Redesigning a minibinder for a NUDIX domain-containing protein

Our target is a NUDIX domain-containing protein from Haloarculaceae.

Target sequence: MTASDSRPASGPGPIYDPESLRDSDDVPFHEDTETVDETTLDRLEAMDDMAPVGVTDEDDETLVMQVTETCDWKIPAASVGPDDDFAATARRWVETNAGVAVELTAVEGVWRFEARSADSDRTAERYFVVFAASPAESRNADGEAVDIGWFTDLPADAVAVPGTDLFFD

Starting binder: MKLSKSEKKEIIKIGKKYLKKKMKKNPKIAIPLMILFQRYIEKGDLDKALEILEEMIKKIEKQ

Predicted starting complex, target first:
């Protein structure tokens, strides 16, 4: 052990551009392309990129949450603004909404969804950068979400966002 | 007649069950649309949520 420890970093650094991960050999990069009408393309342009987070504890159970009373259960998934760091945004979102301090441990993959207009040269892309994380403490604080839970299996009424099945048996 | 807030919520509930059943066979572009739909529900914008729901159902039924 040294004060000037040069061991490899245990978690991901800042990520501003998901395309930078395309060149990484250890991050799977998934792509899907579909031709859509102009209304669908407008909707994709209006949404933010996302950062789903698989927060897995020492008992190999993963955090699933319901942000509001009417939302479906899903793993935490942060909205990431166009100039924001995916990693920092994901960590802060989980801490604020689930009340769980976390350390990001890896990037598990990138999902790129591309929409192309049937009627024009327009395209839109949406990125999901999926993180693995572990709780930094054994005790949770209350968050802003309506409900949270820790599961080995995804609840039957949950929605699977990109990367969800990486964290469940 | 204009739909009440309660009626909009009920239509959304029924439509979500329908989509969940059908989406296992759908194009992967439906995934971002489902997430956008969830965002409008979170914001309480039921009119926008219903628009997206209708669009997704229409897309599924074209198959």
């Amino acid at each position: 052990m040294t004060a000037s420890d040069s061991r490899p970093a245990s978690g991901p650094g800042p990520i501003y551009d998901p395309e930078s991960l395309r060149d990484s050999d250890d991050v799977p990069f998934h792509e899907d392309t579909e031709t859509v009408d102009e209304t669908t393309l407008d909707r994709l342009e209006a949404m933010d990129d996302m950062a789903p987070v698989g927060v897995t504890d020492e008992d190999d159970e993963t955090l699933v949450m319901q942000v509001t009373e009417t939302c479906d259960w899903k793993i935490p998934a942060a909205s990431v603004g166009p100039d924001d760091d995916f990693a920092a945004t994901a960590r802060r979102w989980v801490e604020t909404n689930a009340g769980v301090a976390v350390e990001l441990t890896a990037v598990e993959g990138v999902w790129r969804f591309e929409a192309r207009s049937a009627d024009s040269d327009r395209t839109a892309e949406r990125y999901f950068v999926v993180f693995a994380a572990s709780p930094a403490e054994s005790r949770n604080a209350d968050g802003e979400a309506v409900d949270i839970g820790w599961f080995t299996d995804l609840p039957a009424d949950a929605v699977a966002v990109p990367g969800t099945d990486l964290f469940f048996d | 007649m204009k739909l009440s807030k309660s009626e909009k919520k009920e239509i959304i509930k029924i439509g979500k069950k329908y989509l969940k059943k059908k989406m296992k066979k759908n194009p992967k572009i439906a995934i971002p649309l489902m997430i956008l739909f969830q965002r409008y529900i979170e914001k309480g914008d039921l009119d926008k949520a219903l628009e997206i729901l209708e669009e997704m159902i229409k897309k599924i039924e074209k198959q």

Every structure and outcome here comes from computer prediction, not measurement, and real binding may differ.

We begin with Q38D, in the binder's second helix, where Gln38 rests against the target's Asp72 and hydrogen bonds to it. With this mutation, the complex is predicted to form far more readily. The binder shifts, Asp38 makes a salt bridge with the target's Lys74, and the backbone of binder residue 31 gains a hydrogen bond to the target's Glu34. The new charge pair and the new seating may both contribute. This mutant becomes our working design.

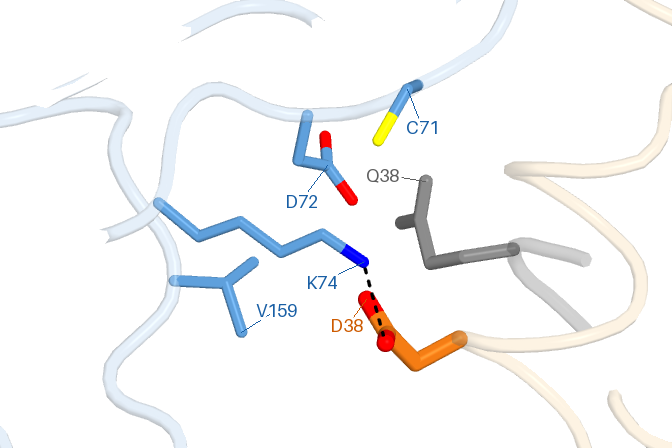
Q38D beside the target's Asp72 and Lys74, with the old side chain gray, the new one orange and target residues blue. Dashes in these pictures mark polar contacts in a single prediction; the discussion ignores those that don't recur across predictions.

Next come A30S and I31R, where a loop enters the second helix. Both old residues hydrogen bond through backbone to the target's Glu34, and Ile31 also lies against its Phe113. The computed verdict is beneficial, and we keep both. Ser30 hydrogen bonds to Glu34, while Arg31 retains isoleucine's contacts and adds a salt bridge to the target's Asp32. Hydrogen bond donors plausibly suit this acidic strand, though we cannot divide the credit.

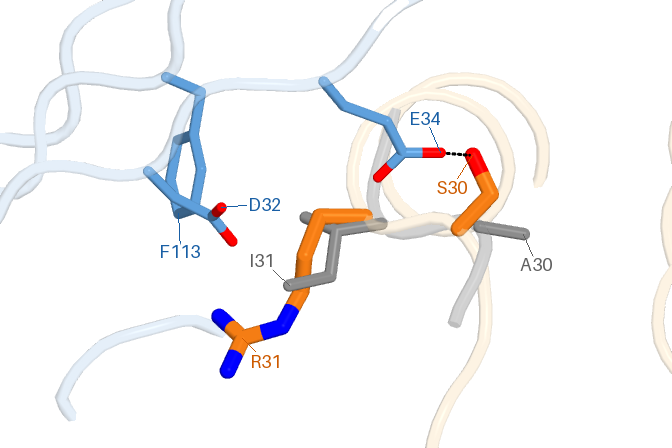
A30S and I31R with the target's Asp32, Glu34 and Phe113.

Now take E42Q with G44Q. The binder's Glu42 lies against the target's Val67 and Cys71, makes a backbone hydrogen bond with Thr68 and pairs with Lys74. Gly44, in the following loop, only grazes the target's Thr70. We expect weaker binding than the working design, so we leave both behind. Gln42 trades the salt bridge for a hydrogen bond, and Gln44 meets the target's Thr68. The cost could lie in the lost charge or in the loop losing a flexible glycine.

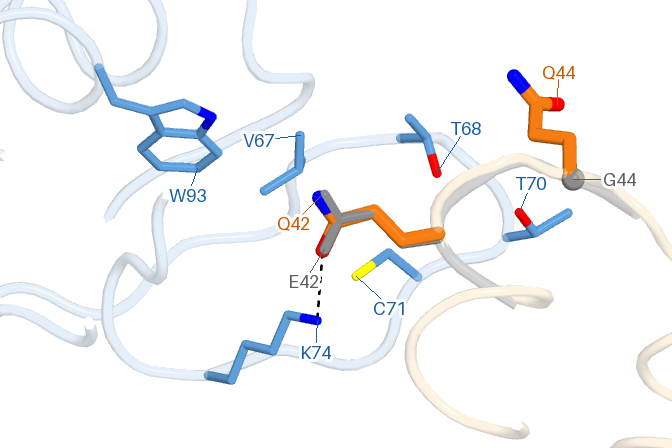
E42Q and G44Q near the target's Val67, Thr68, Thr70, Cys71 and Lys74.

Consider I35L, in the second helix, where Ile35 nestles among the target's Met47, Phe113 and Phe128. Predicted binding holds. Leucine reaches the same three residues, suggesting that this hydrophobic patch accepts either shape. We stay with isoleucine.

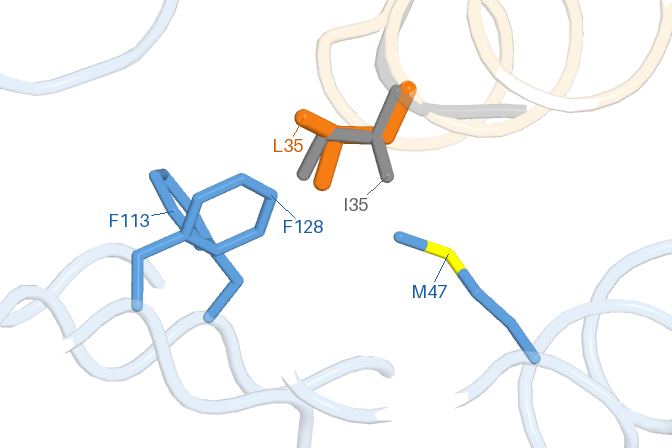
I35L against the target's Met47, Phe113 and Phe128.

What about K20R, in the first helix, where Lys20 just brushes the target's Ala156? In the model, this mutant binds much like the working design. Arginine finds no lasting partner, so the exchange probably matters little at this edge of the interface. We keep lysine.

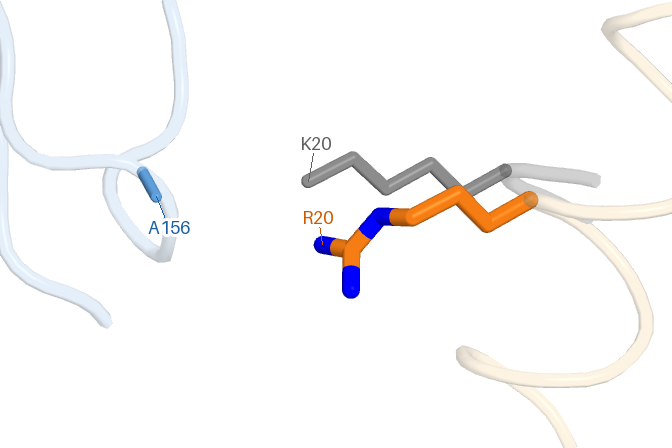
K20R near the target's Ala156.

We return to the second helix for P32I and Y40F. The binder's Pro32 touches the target's Glu34, Val36 and Leu44, and Tyr40 leans on its Arg43. With these mutations, the complex is expected to form more readily. Ile32 contacts the target's Glu34, Leu44 and Ala115 and gains a backbone hydrogen bond to Glu34, while Phe40 stays on Arg43. Unlike proline, isoleucine has a backbone NH to donate, which may explain the gain, although neither mutation is tested alone. Both join the working design.

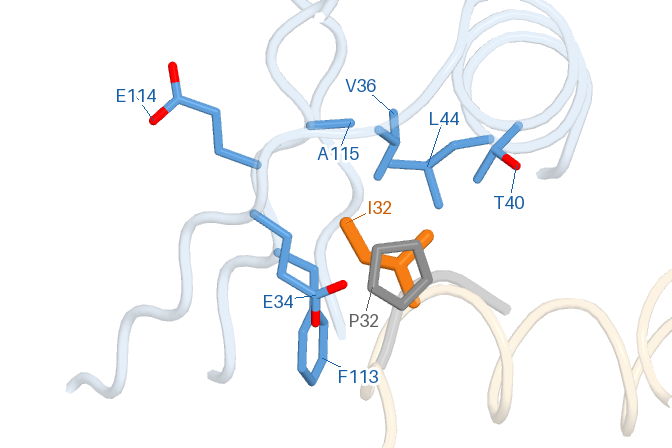
P32I among the target's Glu34, Val36, Leu44 and Ala115.

On this new background we revisit K20R, with Lys20 still skimming the target's Ala156. The mutant will presumably bind on a par with the working design. Arginine merely grazes the target's Asp157, apparently without a useful charge pair, and lysine stays.

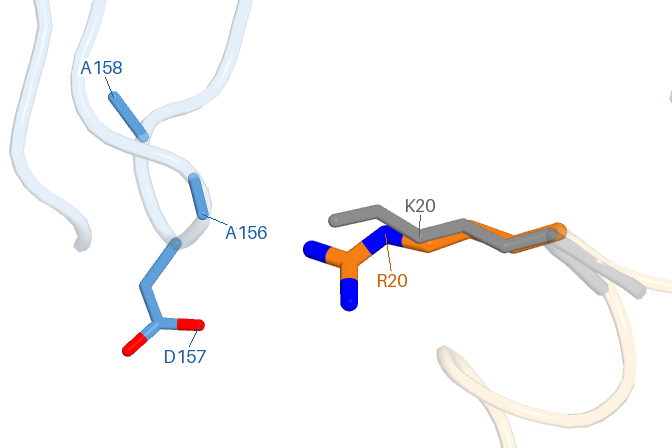
K20R near the target's Ala156, Asp157 and Ala158.

One turn away is K16Q, which replaces a lysine that forms a salt bridge with the target's Asp72. Modelled binding is essentially unchanged. Gln16 hydrogen bonds to the same aspartate, and the binder's Lys20 reaches the backbone of the target's Ala158. A neutral donor seems sufficient here, but we do not adopt it.

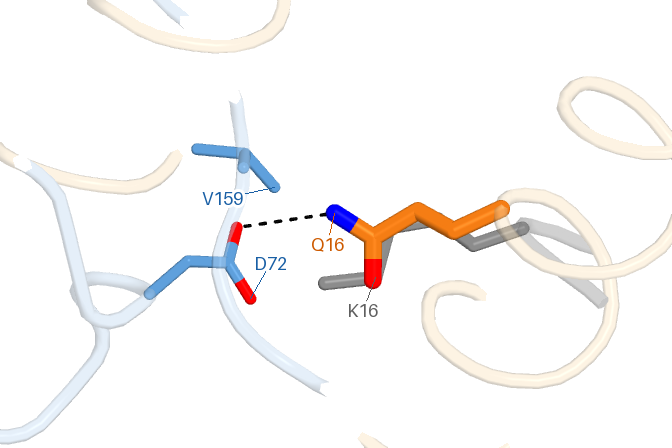
K16Q with the target's Asp72 and Val159.

Now pair K16Q with R39Y. Lys16 has its bridge to the target's Asp72, while Arg39, in the second helix, lies across the target's Met47 and Met50, hydrogen bonds to Ser79 and sits near the like charge of Lys74. The prediction has this mutant binding about as tightly as the working design. Gln16 bonds to the backbone of the target's Thr70, and Tyr39 covers both methionines and hydrogen bonds to the target's Asp48. The binder's Asp38 loses its salt bridge, while Lys20 gains one with Asp72. Gains and losses may cancel, and we take neither mutation.

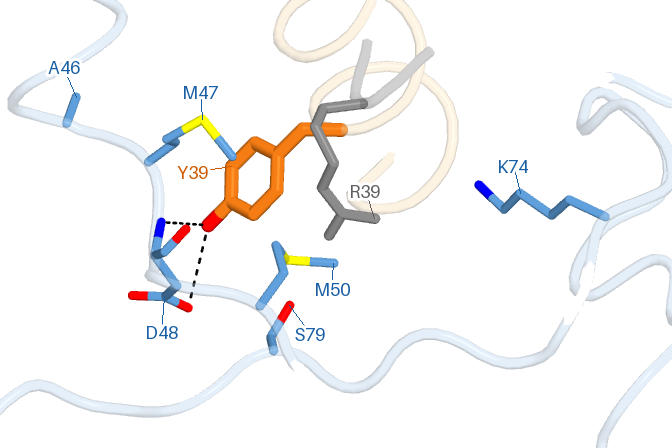
R39Y with the target's Met47, Asp48, Met50, Lys74 and Ser79.

Suppose we make L36Q and E42M. In the second helix, Leu36 sits against the target's Arg43 and Leu44, and Glu42 holds the target's Lys74 and the stretch from Val67 to Cys71. The complex is then predicted to form less readily, and we discard the pair. Gln36 hydrogen bonds to the target's Thr40 and Arg43 but leaves Leu44, and Met42 gives up both Lys74 and Val67. The new hydrogen bonds apparently cannot repay those losses, though either mutation could be responsible.

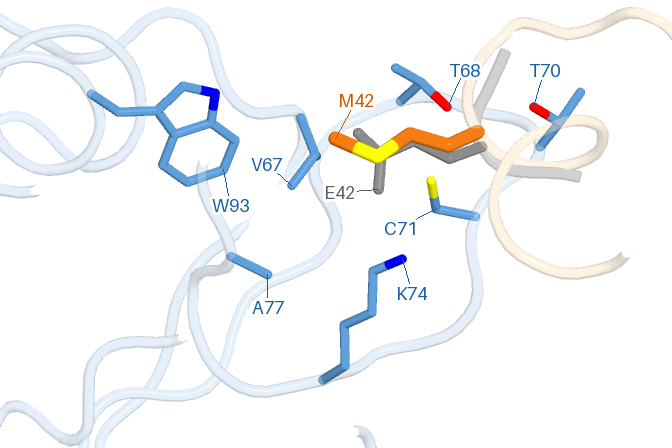
E42M near the target's Val67, Thr68, Cys71 and Lys74.

Here is K16Q with K48I. Lys16 pairs with the target's Asp72, and Lys48, in the third helix, rests on its Arg43. The computed effect is negligible. Ile48 keeps that contact, Gln16 again bonds to the backbone of the target's Thr70, and the binder's Lys20 takes over the bridge to Asp72. Neither replaced charge looks essential, and the working design stands.

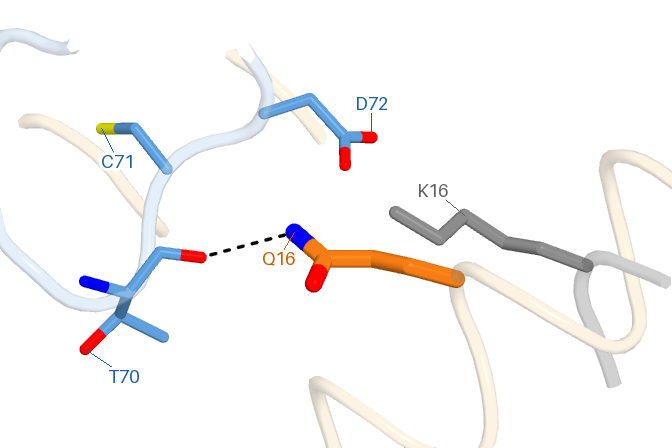
K16Q beside the target's Thr70, Cys71 and Asp72.

We turn to R31Q and F40M. In the working design, Arg31 lies on the target's Phe113 and makes a backbone hydrogen bond with Glu34, while Phe40 covers its Arg43. This mutant is expected to bind far more weakly, and we drop it. The binder shifts, Gln31 moves to the target's Val159 and Ala160, and Met40 has no consistent contact. The binder's Ser30 and Ile32 also let go of Glu34. Losing that whole anchor probably explains the size of the drop, whichever mutation sets it off.

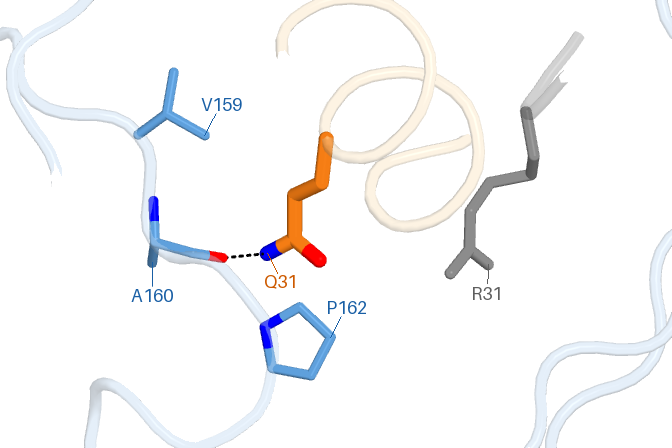
R31Q with the target's Val159, Ala160 and Pro162, the old binder laid onto the new pose.

Now D38P, which replaces the aspartate that touches and pairs with the target's Lys74. Predicted binding worsens, so aspartate stays. Pro38 only brushes the target's Val159, and the salt bridge is gone. Since the K16Q and R39Y mutant loses that bridge with no net penalty, proline's tendency to distort a helix may also matter.

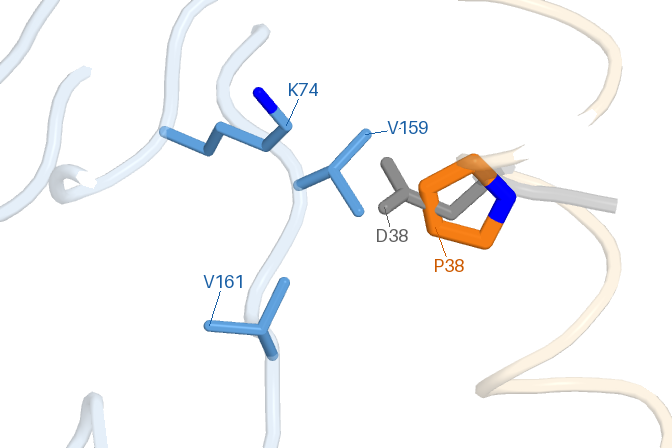
D38P near the target's Lys74, Val159 and Val161.

How about K5R with E42Q? Lys5, early in the first helix, makes glancing contact with the target's Glu69 and Thr70, and Glu42 bridges to its Lys74. The model has this mutant binding much like the working design, which we retain. Gln42 again hydrogen bonds to Lys74, and the binder's Arg5 and Lys9 both form salt bridges with the target's Glu69. Those may offset a loss at position 42, or glutamine may cost little there, which would point to G44Q in the earlier pair.

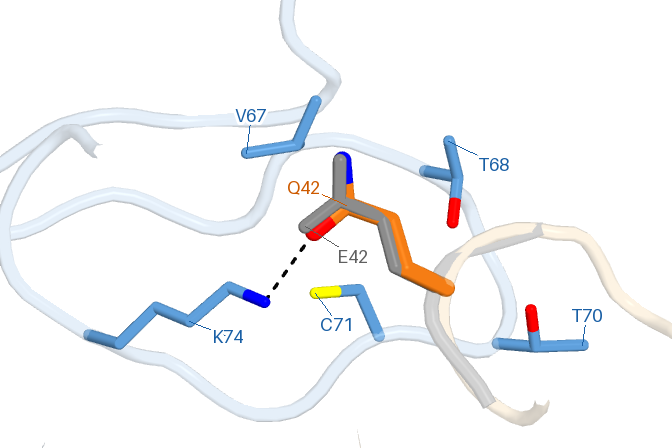
E42Q with the target's Val67, Thr68, Cys71 and Lys74.

Next are R39K and E42R. Arg39 spans the target's Met47, Met50 and Ser79, and Glu42 contacts its Val67, Thr68, Cys71 and Lys74. With these changes, the complex is predicted to form less readily, and we keep neither. Lys39 retains only Met47. Arg42 finds the target's Trp93 and the backbone of Ala77, but loses Val67 and Lys74. Reduced coverage of the methionines and a reversed charge near Lys74 are both plausible causes.

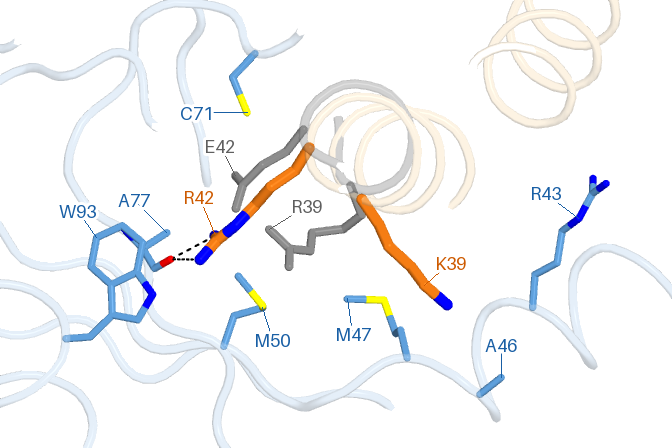
R39K and E42R with the target's Met47, Met50, Cys71, Ala77 and Trp93.

Then we have R39L with L46N. Arg39 again starts on the target's two methionines and Ser79, and Leu46, in the third helix, rests on its Thr70. The computed verdict is detrimental, so we set both aside. Leu39 hardly reaches Met47, Asn46 has no regular partner, and the binder's Ile41 no longer lies against Thr70. Leucine is probably too short at position 39, though the loosened packing around Thr70 could matter as much.

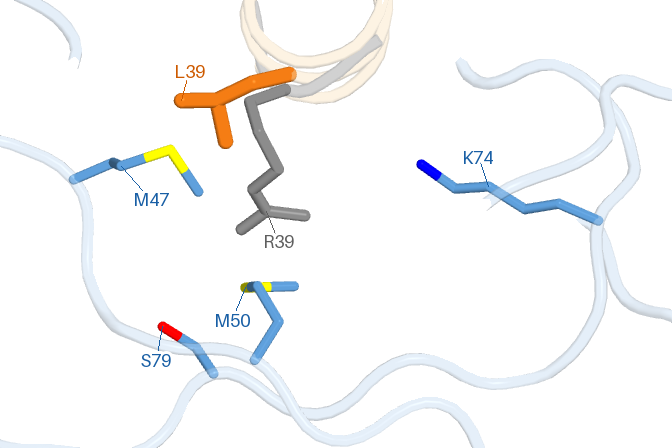
R39L near the target's Met47, Met50, Lys74 and Ser79.

We also try I35L on the present working design, where Ile35 still contacts the target's Met47, Phe113 and Phe128. We expect binding on a par with the working design. Leucine keeps both phenylalanines and exchanges Met47 for the target's Pro162, seemingly an even trade. Isoleucine remains.

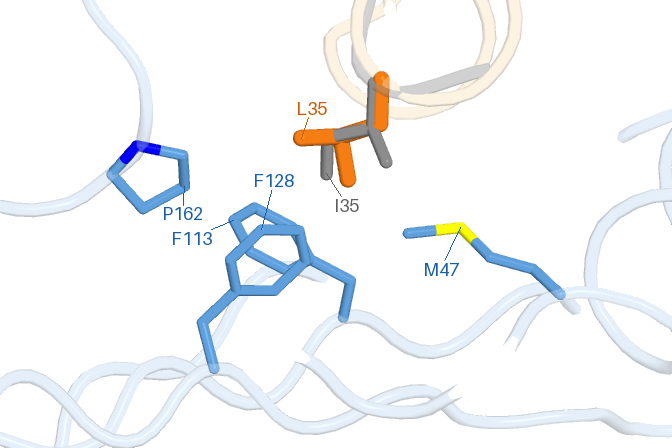
I35L among the target's Met47, Phe113, Phe128 and Pro162.

Our best design overall therefore carries A30S, I31R, P32I, Q38D and Y40F. It is predicted to bind far better than the starting binder, and the model is confident of its interface.

Final binder: MKLSKSEKKEIIKIGKKYLKKKMKKNPKISRILMILFDRFIEKGDLDKALEILEEMIKKIEKQ

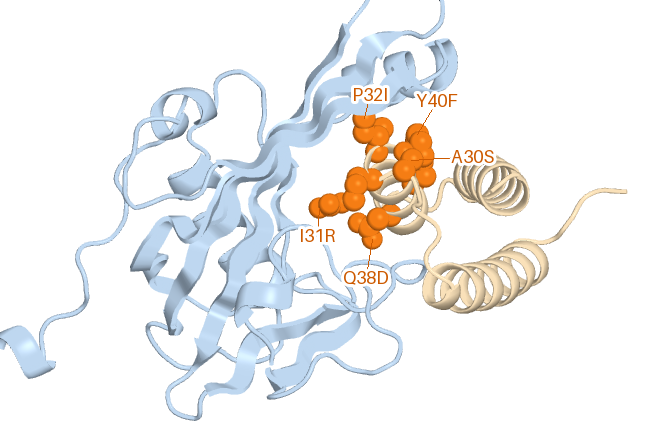
The whole final complex, with the target pale blue, the binder pale orange and side chains that differ from the start as orange spheres.

So what does this target want? The predictions favor an interface carried by the binder's second helix and the loop entering it. Ser30, Arg31 and Ile32 together hold the target's Glu34, with the arginine lying on Phe113 and the isoleucine on Leu44 and Ala115. Position 35 suits isoleucine or leucine, facing the target's two phenylalanines. Leucine at 36 and an aromatic ring at 40 cover the target's Arg43, and leucine at 46 meets its Thr70.

Toward the target's Lys74, the predictions favor aspartate at 38 and glutamate at 42, where glutamine may be tolerable. Position 39 seems to need a large side chain, such as arginine or tyrosine, that reaches both of the target's methionines. Binder positions 16, 20 and 48 look more forgiving. The predictions argue against proline at 38 and, less certainly because the mutations come in pairs, against stripping hydrophobic contact from 36 or 46, shrinking 39, or putting methionine or arginine at 42. Above all, they favor avoiding changes that pull the binder away from the target's Glu34.